The target is the blue (type 1) copper domain-containing protein from Gemmatimonadota, shown here as a sequence that may be one domain of it: MRTIRHSAVLGALLLAAACGGGEPKEAAKPEQAAQPAATGAVIEVIATTDDKGNYFEPKEITAKPGDVLRFKLVTGVHNVDFLPDSNPGKTGLPPASAFLQLPGQTIDIPLTFGEGDFYFQCDPHALLGMKGKVHVKK

The binder is a nanobody, and its starting sequence is: QVQLQESGGGLVQAGGSLRLSCAASGTFSGISLMGWYRQAPGKERELVAGITRSGRTFYADSVKSRFTISRDNAKNTVYLQMNSLKPEDTAVYYCAARDGRTGDLDYWGQGTQVTVSS

The predicted pose of the binder on its target:
């Protein structure tokens, strides 16, 4: 994860030249299933690993329907999972996300699944305390 | 309340195999997540492998391809098959579980020692 810093990659100079190659990198536009349009405030939640362990910050969020939680990776390898068995009676929850592996990567979760209290976790780190809640109310 | 009981640890030669088991008992409404964690002397406890109730698995990179987690929902038991063991795998292995329907309570077993000799 942090090992990417080995700057012998200034072979990266070659990469920069390759980046100037002009090929459309998105010729295969990723399938973009129509995501619900974000209509509210964007609330950033970092996902990180440091001397305190693995955690989300903030761990507890108050939001309104239509707000967007933006999970941003700072360090480590983390995902976001509104695990259904930990959200009894809730429907329309997003599936477990892919892992964020590069610092600055984000995943946006539009809060379109109703009012209530919702649990989320990082799957590998949940039992080590990497979990949070969002309270969605008008 | 959930009690977790690990078994299957022990001493094994490098390159050998062990199978850990962890049975959940007590009062619970549905174990949403189970996992194996380990702690070597002087180190922090770390993930080894986890499995959701639906059977989705995840692993630490250091054990991927060598270890396999599985669960038997009818027995409320999780297993860790550990192959190609290395001295670096020496640790106390802990089972952990979350009861998904009684709140945010996580439960831990007492641990079982795994020692891999070179």
């Amino acid at each position: 994860m942090r090992t990417i810093r080995h700057s012998a990659v200034l072979g990266a100079l070659l990469l920069a030249a390759a980046c100037g190659g002009g090929e459309p990198k998105e010729a295969a536009k990723p399938e973009q299933a129509a995501q619900p349009a974000a209509t509210g405030a964007v609330i950033e939640v970092i996902a990180t690993t440091d001397d305190k362990g693995n955690y989300f910050e903030p761990k507890e969020i108050t939001a309104k329907p239509g707000d967007v939680l933006r999970f941003k990776l700072v360090t480590g390898v983390h995902n976001v999972d509104f695990l259904p068995d930990s959200n009894p009676g809730k429907t329309g929850l997003p599936p477990a996300s892919a892992f964020l592996q590069l610092p600055g990567q984000t995943i946006d979760i539009p809060l379109t699944f109703g009012e209530g209290d919702f649990y989320f976790q990082c799957d590998p780190h949940a039992l080590l305390g990497m979990k949070g809640k969002v309270h969605v109310k008008k | 309340q959930v009690q977790l009981q690990e078994s299957g640890g022990g001493l094994v030669q490098a390159g050998g195999s062990l199978r850990l088991s962890c049975a959940a008992s007590g009062t619970f409404s549905g174990i949403s997540l189970m996992g194996w964690y380990r702690q070597a002397p002087g180190k922090e406890r770390e993930l080894v492998a986890g499995i959701t109730r639906s059977g989705r698995t995840f692993y630490a990179d250091s054990v991927k391809s060598r270890f396999t987690i599985s669960r038997d929902n009818a027995k409320n038991t999780v297993y860790l098959q550990m192959n190609s063991l290395k001295p670096e795998d020496t640790a106390v292995y802990y089972c952990a579980a979350r009861d998904g329907r009684t709140g945010d309570l996580d439960y831990w077993g007492q641990g079982t020692q795994v020692t891999v000799s070179s």

Every structure and every outcome described here is a model's prediction, and none has been checked by experiment.

What happens when the first step makes a single mutation in the binder's CDR3, R98->L? In the starting design, R98 hydrogen-bonds to the target's Y119 and packs against it, but its positive charge lies close to another, the target's K131. The modelled interface improves, and L98 is carried forward into the current lead. The new side chain gives up Y119 and rests against the target's L127 instead. A likely reason is that leucine removes the clash of like charges and adds a greasy contact.

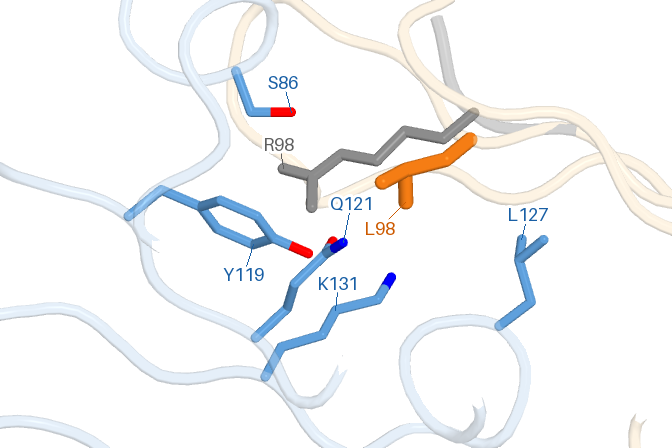
The R98->L mutation in close-up, with the old side chain in gray, the new one in orange and the target's residues, including Y119, L127 and K131, in blue. In every panel, a dashed line is a polar contact in that particular model; a bond that most other predictions lack is treated as absent in the text.

How does the current lead respond to two mutations together, L33->W in CDR1 and F58->K in CDR2? L33 packs against the target's L127, while F58 lies against the target's D123 and P124. The predicted effect is strongly negative, so neither mutation is kept. W33 reaches more of the target, touching L83, D123 and L127, but K58 now meets the target's F99, and the binder's T52 loses its contact with L83. Perhaps K58, charged and not aromatic, is a poor replacement for the packing against P124, though the pair cannot be separated.

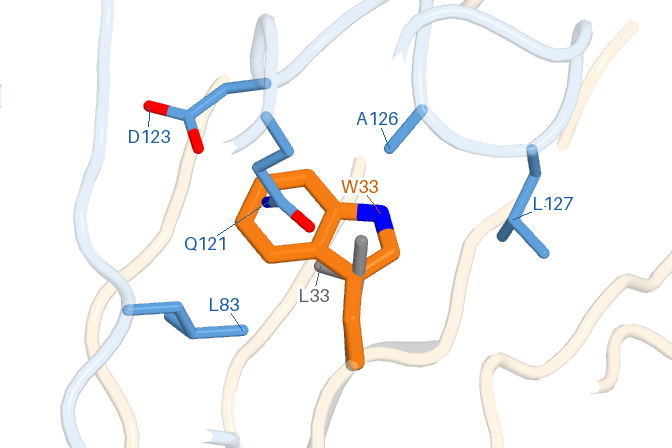
The L33->W mutation in close-up, with the target's L83, D123 and L127 among the residues drawn.

And if F58->K comes with two CDR3 mutations, R101->K and G103->W? F58 still covers the target's D123 and P124, R101 makes only loose contact with D85, S86 and P88, and the backbone of G103 hydrogen-bonds to K131. The modelled interface deteriorates badly, and the current lead stays as it is. K58 keeps D123 but not P124, and K101 has no lasting contact. W103 is busy: its side chain hydrogen-bonds to the backbone of the target's S86 and packs against S86, D117, F118, Y119 and K133. The binder's S32, T52 and S54 also gain contacts with S86 or D85, but D106 loses its packing against L127. One possible reason is that the large tryptophan disturbs the rest of the loop, but the three mutations cannot be told apart.

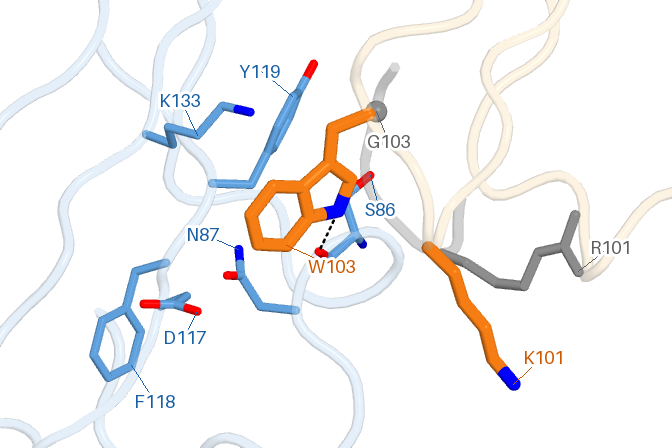
The G103->W and R101->K mutations in close-up, with S86, D117, F118, Y119 and K133 among the target residues drawn.

What do F28->T in CDR1, T52->F in CDR2 and G103->V in CDR3 do as a set? F28 has no steady contact with the target, T52 packs against L83, and G103 offers its backbone bond to K131. This time the predicted effect is positive, and all three mutations join the current lead. T28 remains out of contact. F52 covers both L83 and D123, while V103 keeps the backbone bond and adds packing against Y119. The binder's Y37 also gains a side-chain hydrogen bond to the backbone of P124. There are losses too: S32 no longer bonds to S86, R53 leaves D85, and D104 gives up its salt bridge with K133. Added nonpolar surface at positions 52 and 103 may explain the gain, though no single mutation can be credited.

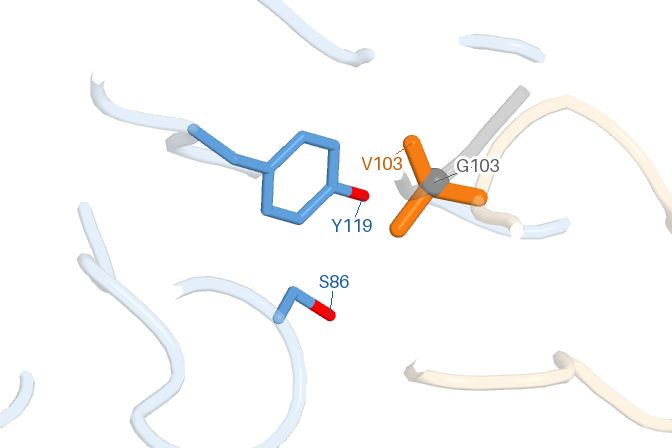
The G103->V mutation in close-up, with the target's S86 and Y119.

Next come R56->S in CDR2 with G100->Y and V103->I in CDR3; where does that leave the interface? R56 forms a salt bridge with the target's D81 and D123, the backbone of G100 hydrogen-bonds to S86, and V103 packs against Y119 while its backbone bonds to K131. The result is a large predicted loss, and the current lead is unchanged. The model finds no placement it trusts, so the new contacts are unknown. Serine carries no charge to pair with D81 and D123, which is a plausible contributor, but the other two mutations may matter as much.

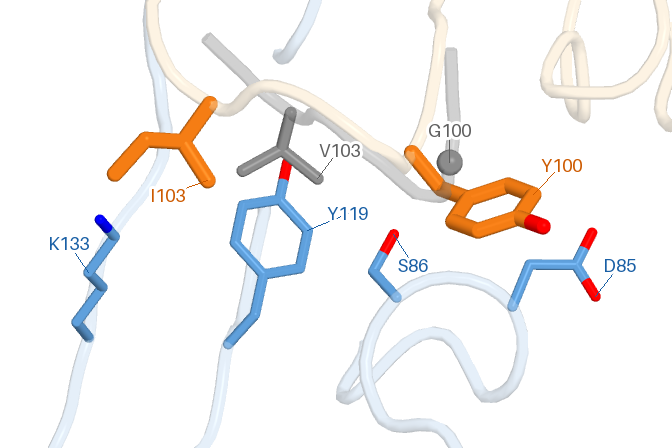
The V103->I and G100->Y mutations in close-up, with the variant laid onto the earlier design's pose and the target's D85, S86, Y119 and K133 drawn.

Does anything change with M34->T in CDR1 and F58->I in CDR2? M34 has no steady contact with the target, and F58 rests against D123 and P124. The modelled interface improves, so T34 and I58 enter the current lead. Yet the visible contacts shrink: T34 touches nothing steadily, I58 keeps D123 but not P124, and Y37 loses its hydrogen bond to the backbone of P124. The contacts do not explain the gain, and the two mutations are not tested apart.

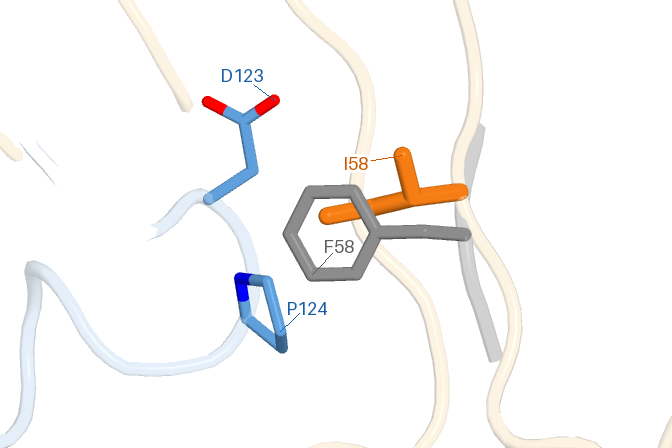
The F58->I mutation in close-up, with the target's D123 and P124.

What if S32->H in CDR1 is paired with V103->Y in CDR3? S32 packs against the target's D85, and V103 holds Y119 and, through its backbone, K131. The predicted effect is negative, and the current lead stands. H32 still lies against D85 and adds a hydrogen bond to that residue's backbone. Y103 keeps the earlier contacts and also packs against and hydrogen-bonds to K133. Both positions gain contacts, so the contacts leave the loss unexplained.

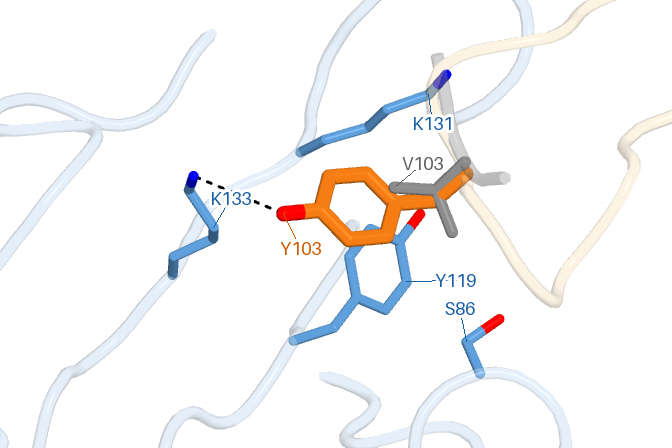
The V103->Y mutation in close-up, with S86, Y119, K131 and K133 of the target.

Can a lysine stand in for an arginine, and one branched side chain for another, when R56->K and L98->I are made together? R56 bridges the target's D81 and D123, and L98 packs against L127. The modelled interface is far worse, and neither mutation is adopted. K56 only grazes the target's A96 and D123, while I98 covers L127 and K131. Elsewhere, V103 meets S86 and D104 regains its salt bridge with K133, but the backbone bond from G100 to S86 disappears. The lost salt bridge at position 56 is the likeliest reason, since keeping the positive charge does not keep the pairing, though L98->I may share the blame.

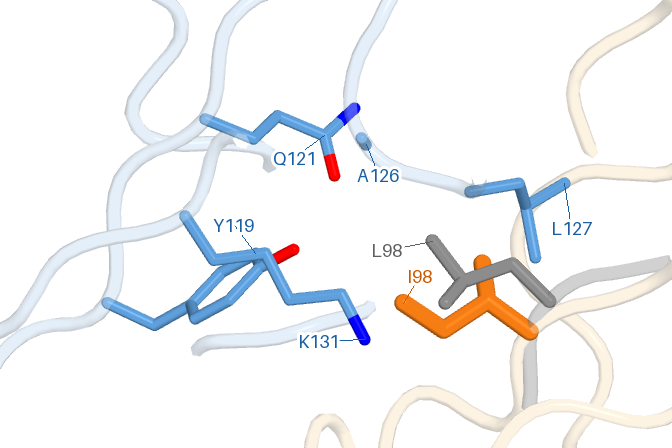
The L98->I mutation in close-up, with the target's Y119, L127 and K131 among the residues drawn.

How does the design fare with F52->H in CDR2 and V103->M and D104->E in CDR3? F52 packs against L83 and D123, V103 against Y119 with its backbone bonded to K131, and D104 lies loosely near K131. A severe predicted decline follows, and the current lead is retained. The model gives no reliable placement, so no new contacts can be read. Histidine is more polar than phenylalanine and may suit L83 less well, but that is only one of three changes.

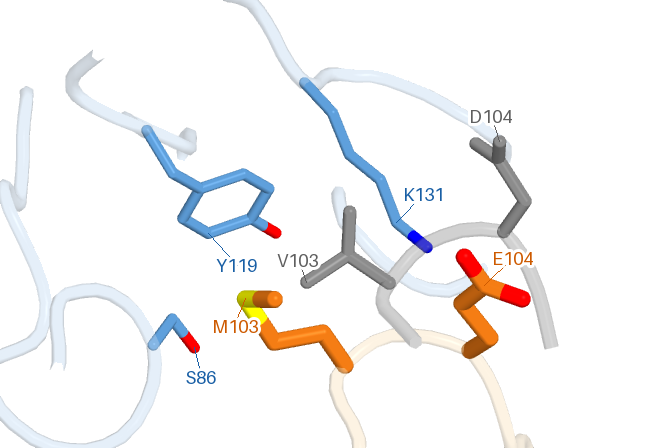
The V103->M and D104->E mutations in close-up, with the target's S86, Y119 and K131.

What does a larger side chain do at the base of CDR3, in A96->L alone? The binder's A96 packs against the target's L127. The modelled interface deteriorates sharply, and A96 stays. L96 still touches L127, and Y37 again hydrogen-bonds to the backbone of P124, but the framework residue W108 loses both L127 and L128. The extra bulk probably disturbs W108's packing.

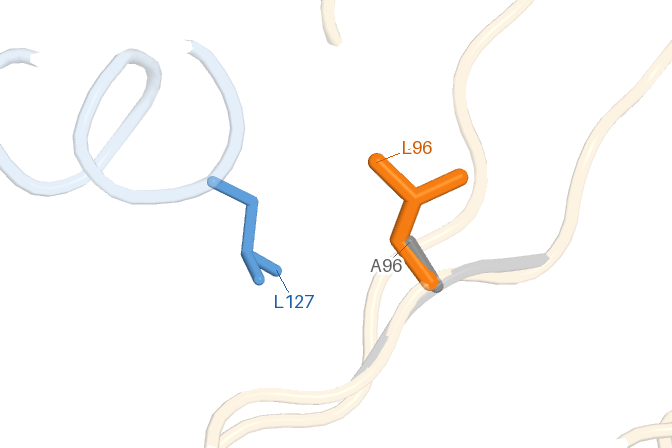
The A96->L mutation in close-up, with the target's L127.

And an aromatic one at the same position, A96->W, again alone? The residue being replaced is the same small alanine against L127. The predicted effect is again strongly negative, and the current lead keeps A96. No dependable placement emerges, so the contacts of W96 are unknown. Size is again the likely problem, as tryptophan is far bulkier than alanine.

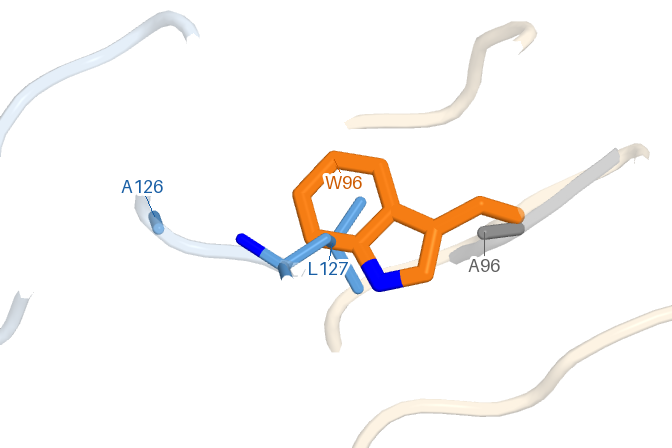
The A96->W mutation in close-up, with the variant laid onto the earlier design's pose and the target's A126 and L127 drawn.

What follows from trimming side chains, with F52->G in CDR2 and D104->S in CDR3? F52 covers L83 and D123, and D104 has only a loose contact with K131. The prediction is much worse, and both mutations are dropped. Neither G52 nor S104 touches the target steadily, and the whole binder shifts. T34 now meets L127, L47 meets H125, and Y37 bonds to the backbone of P124, while S32 loses D85 and both L33 and Y37 lose L127. Glycine has no side chain to replace the phenylalanine's packing, which may help to loosen the pose, though D104->S could also contribute.

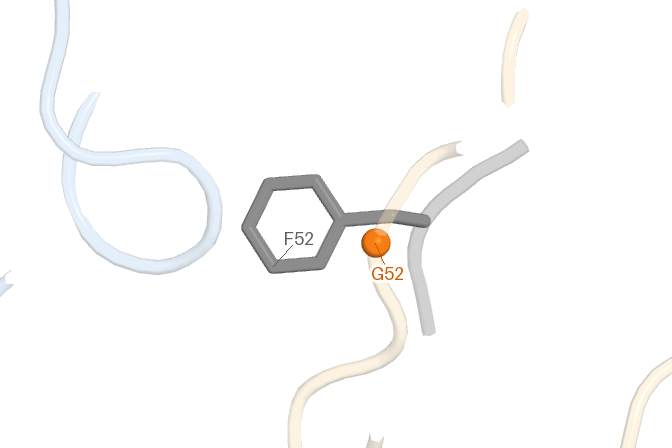
The F52->G mutation in close-up, with the old binder laid onto the new pose and no target residue close enough to be drawn.

Is a slightly shorter side chain equivalent in CDR1, where L33->V is the only mutation? L33 packs against the target's L127. The modelled interface deteriorates, and L33 remains. V33 has just a faint contact with L83 and none with L127, although Y37 gains its bond to the backbone of P124. Valine is probably too short to replace leucine's contact.

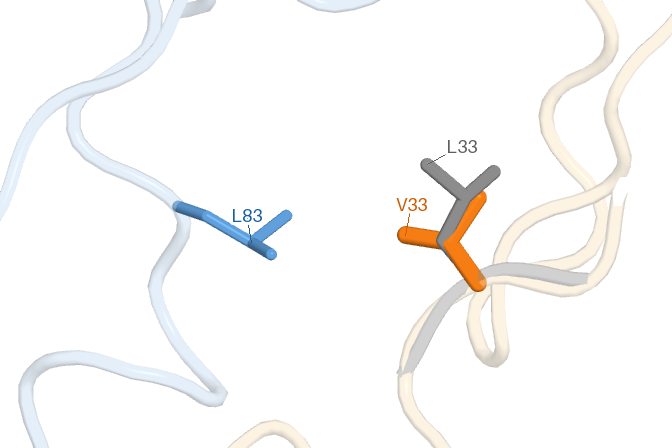
The L33->V mutation in close-up, with the old binder laid onto the new pose and the target's L83 drawn.

What becomes of the charged CDR2 contacts under R53->D and R56->Y, made with V103->Q in CDR3? R53 packs against and forms a salt bridge with D85, R56 bridges D81 and D123, and V103 holds Y119 and K131. The predicted effect is heavily negative, leaving the current lead in place. The model cannot settle on a placement. Putting a negative D53 where R53 faced D85 should replace attraction with repulsion, a plausible part of the loss, but not one isolated here.

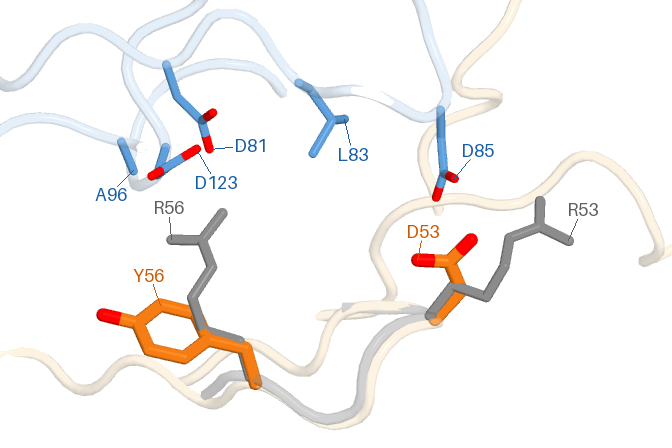
The R56->Y and R53->D mutations in close-up, with the variant laid onto the earlier design's pose and the target's D81, D85 and D123 among the residues drawn.

Finally, what does an aromatic ring bring in V103->F, made alone? V103 packs against Y119, and its backbone hydrogen-bonds to K131. The predicted effect is neutral, so the current lead keeps V103. F103 preserves the backbone bond and spreads over Y119, K131, G132 and K133. The wider contact earns no predicted advantage, perhaps because valine already meets the need for a nonpolar side chain.

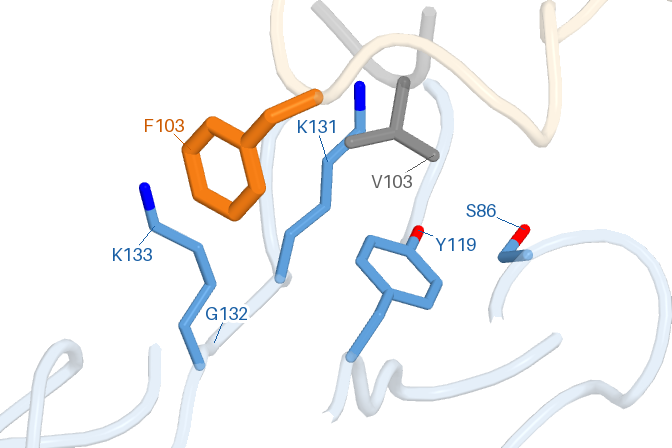
The V103->F mutation in close-up, with the target's Y119, K131, G132 and K133 among the residues drawn.

The best design overall is therefore the one carrying T28, T34, F52, I58, L98 and V103, and its modelled interface is far better than the starting one: QVQLQESGGGLVQAGGSLRLSCAASGTTSGISLTGWYRQAPGKERELVAGIFRSGRTIYADSVKSRFTISRDNAKNTVYLQMNSLKPEDTAVYYCAALDGRTVDLDYWGQGTQVTVSS

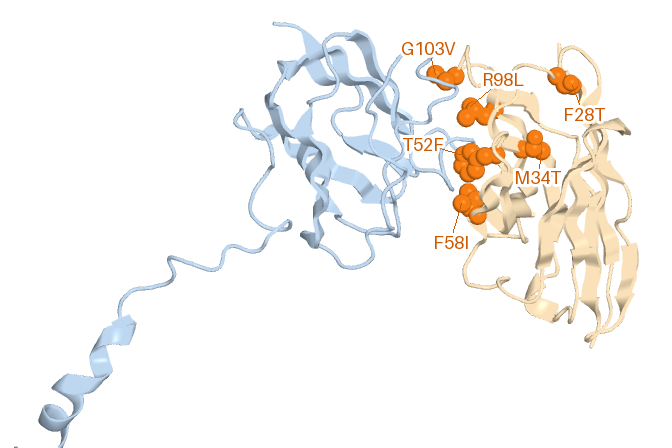
The whole final complex, with the target in pale blue, the binder in pale orange, and the side chains that differ from the start shown as orange spheres.

So what does this target want from a binder? The predictions favor a nonpolar center around the target's L127 and L128, formed by the binder's L33, A96, L98, Y37 and W108. Position 33 favors leucine, as valine alone does worse. Position 96 favors a small residue, as both larger ones tested alone do much worse. At 98, leucine alone beats arginine, whose charge sits near K131; isoleucine is tested only alongside R56->K and remains uncertain.

Around this center, the predictions favor charges that answer the target's own. R56 faces D81 and D123, R53 faces D85, and D106 faces K131. Every replacement of R56, even lysine, accompanies a large loss, but always with other mutations. A negative charge at 53 looks unwise, on similarly mixed evidence.

At 52, phenylalanine against L83 and D123 belongs to an improved set, while histidine and glycine appear only in much weaker ones. At 58, isoleucine arrives with a gain and lysine with two large losses, never alone. At 103, valine and phenylalanine are predicted to be equivalent; other side chains there come only in mixed sets that do worse. The things to avoid are bulk at 96, positive charge at 98 and, more tentatively, loss of the arginine at 56. Counting contacts is not enough either, since several mutations that add them bring no predicted gain.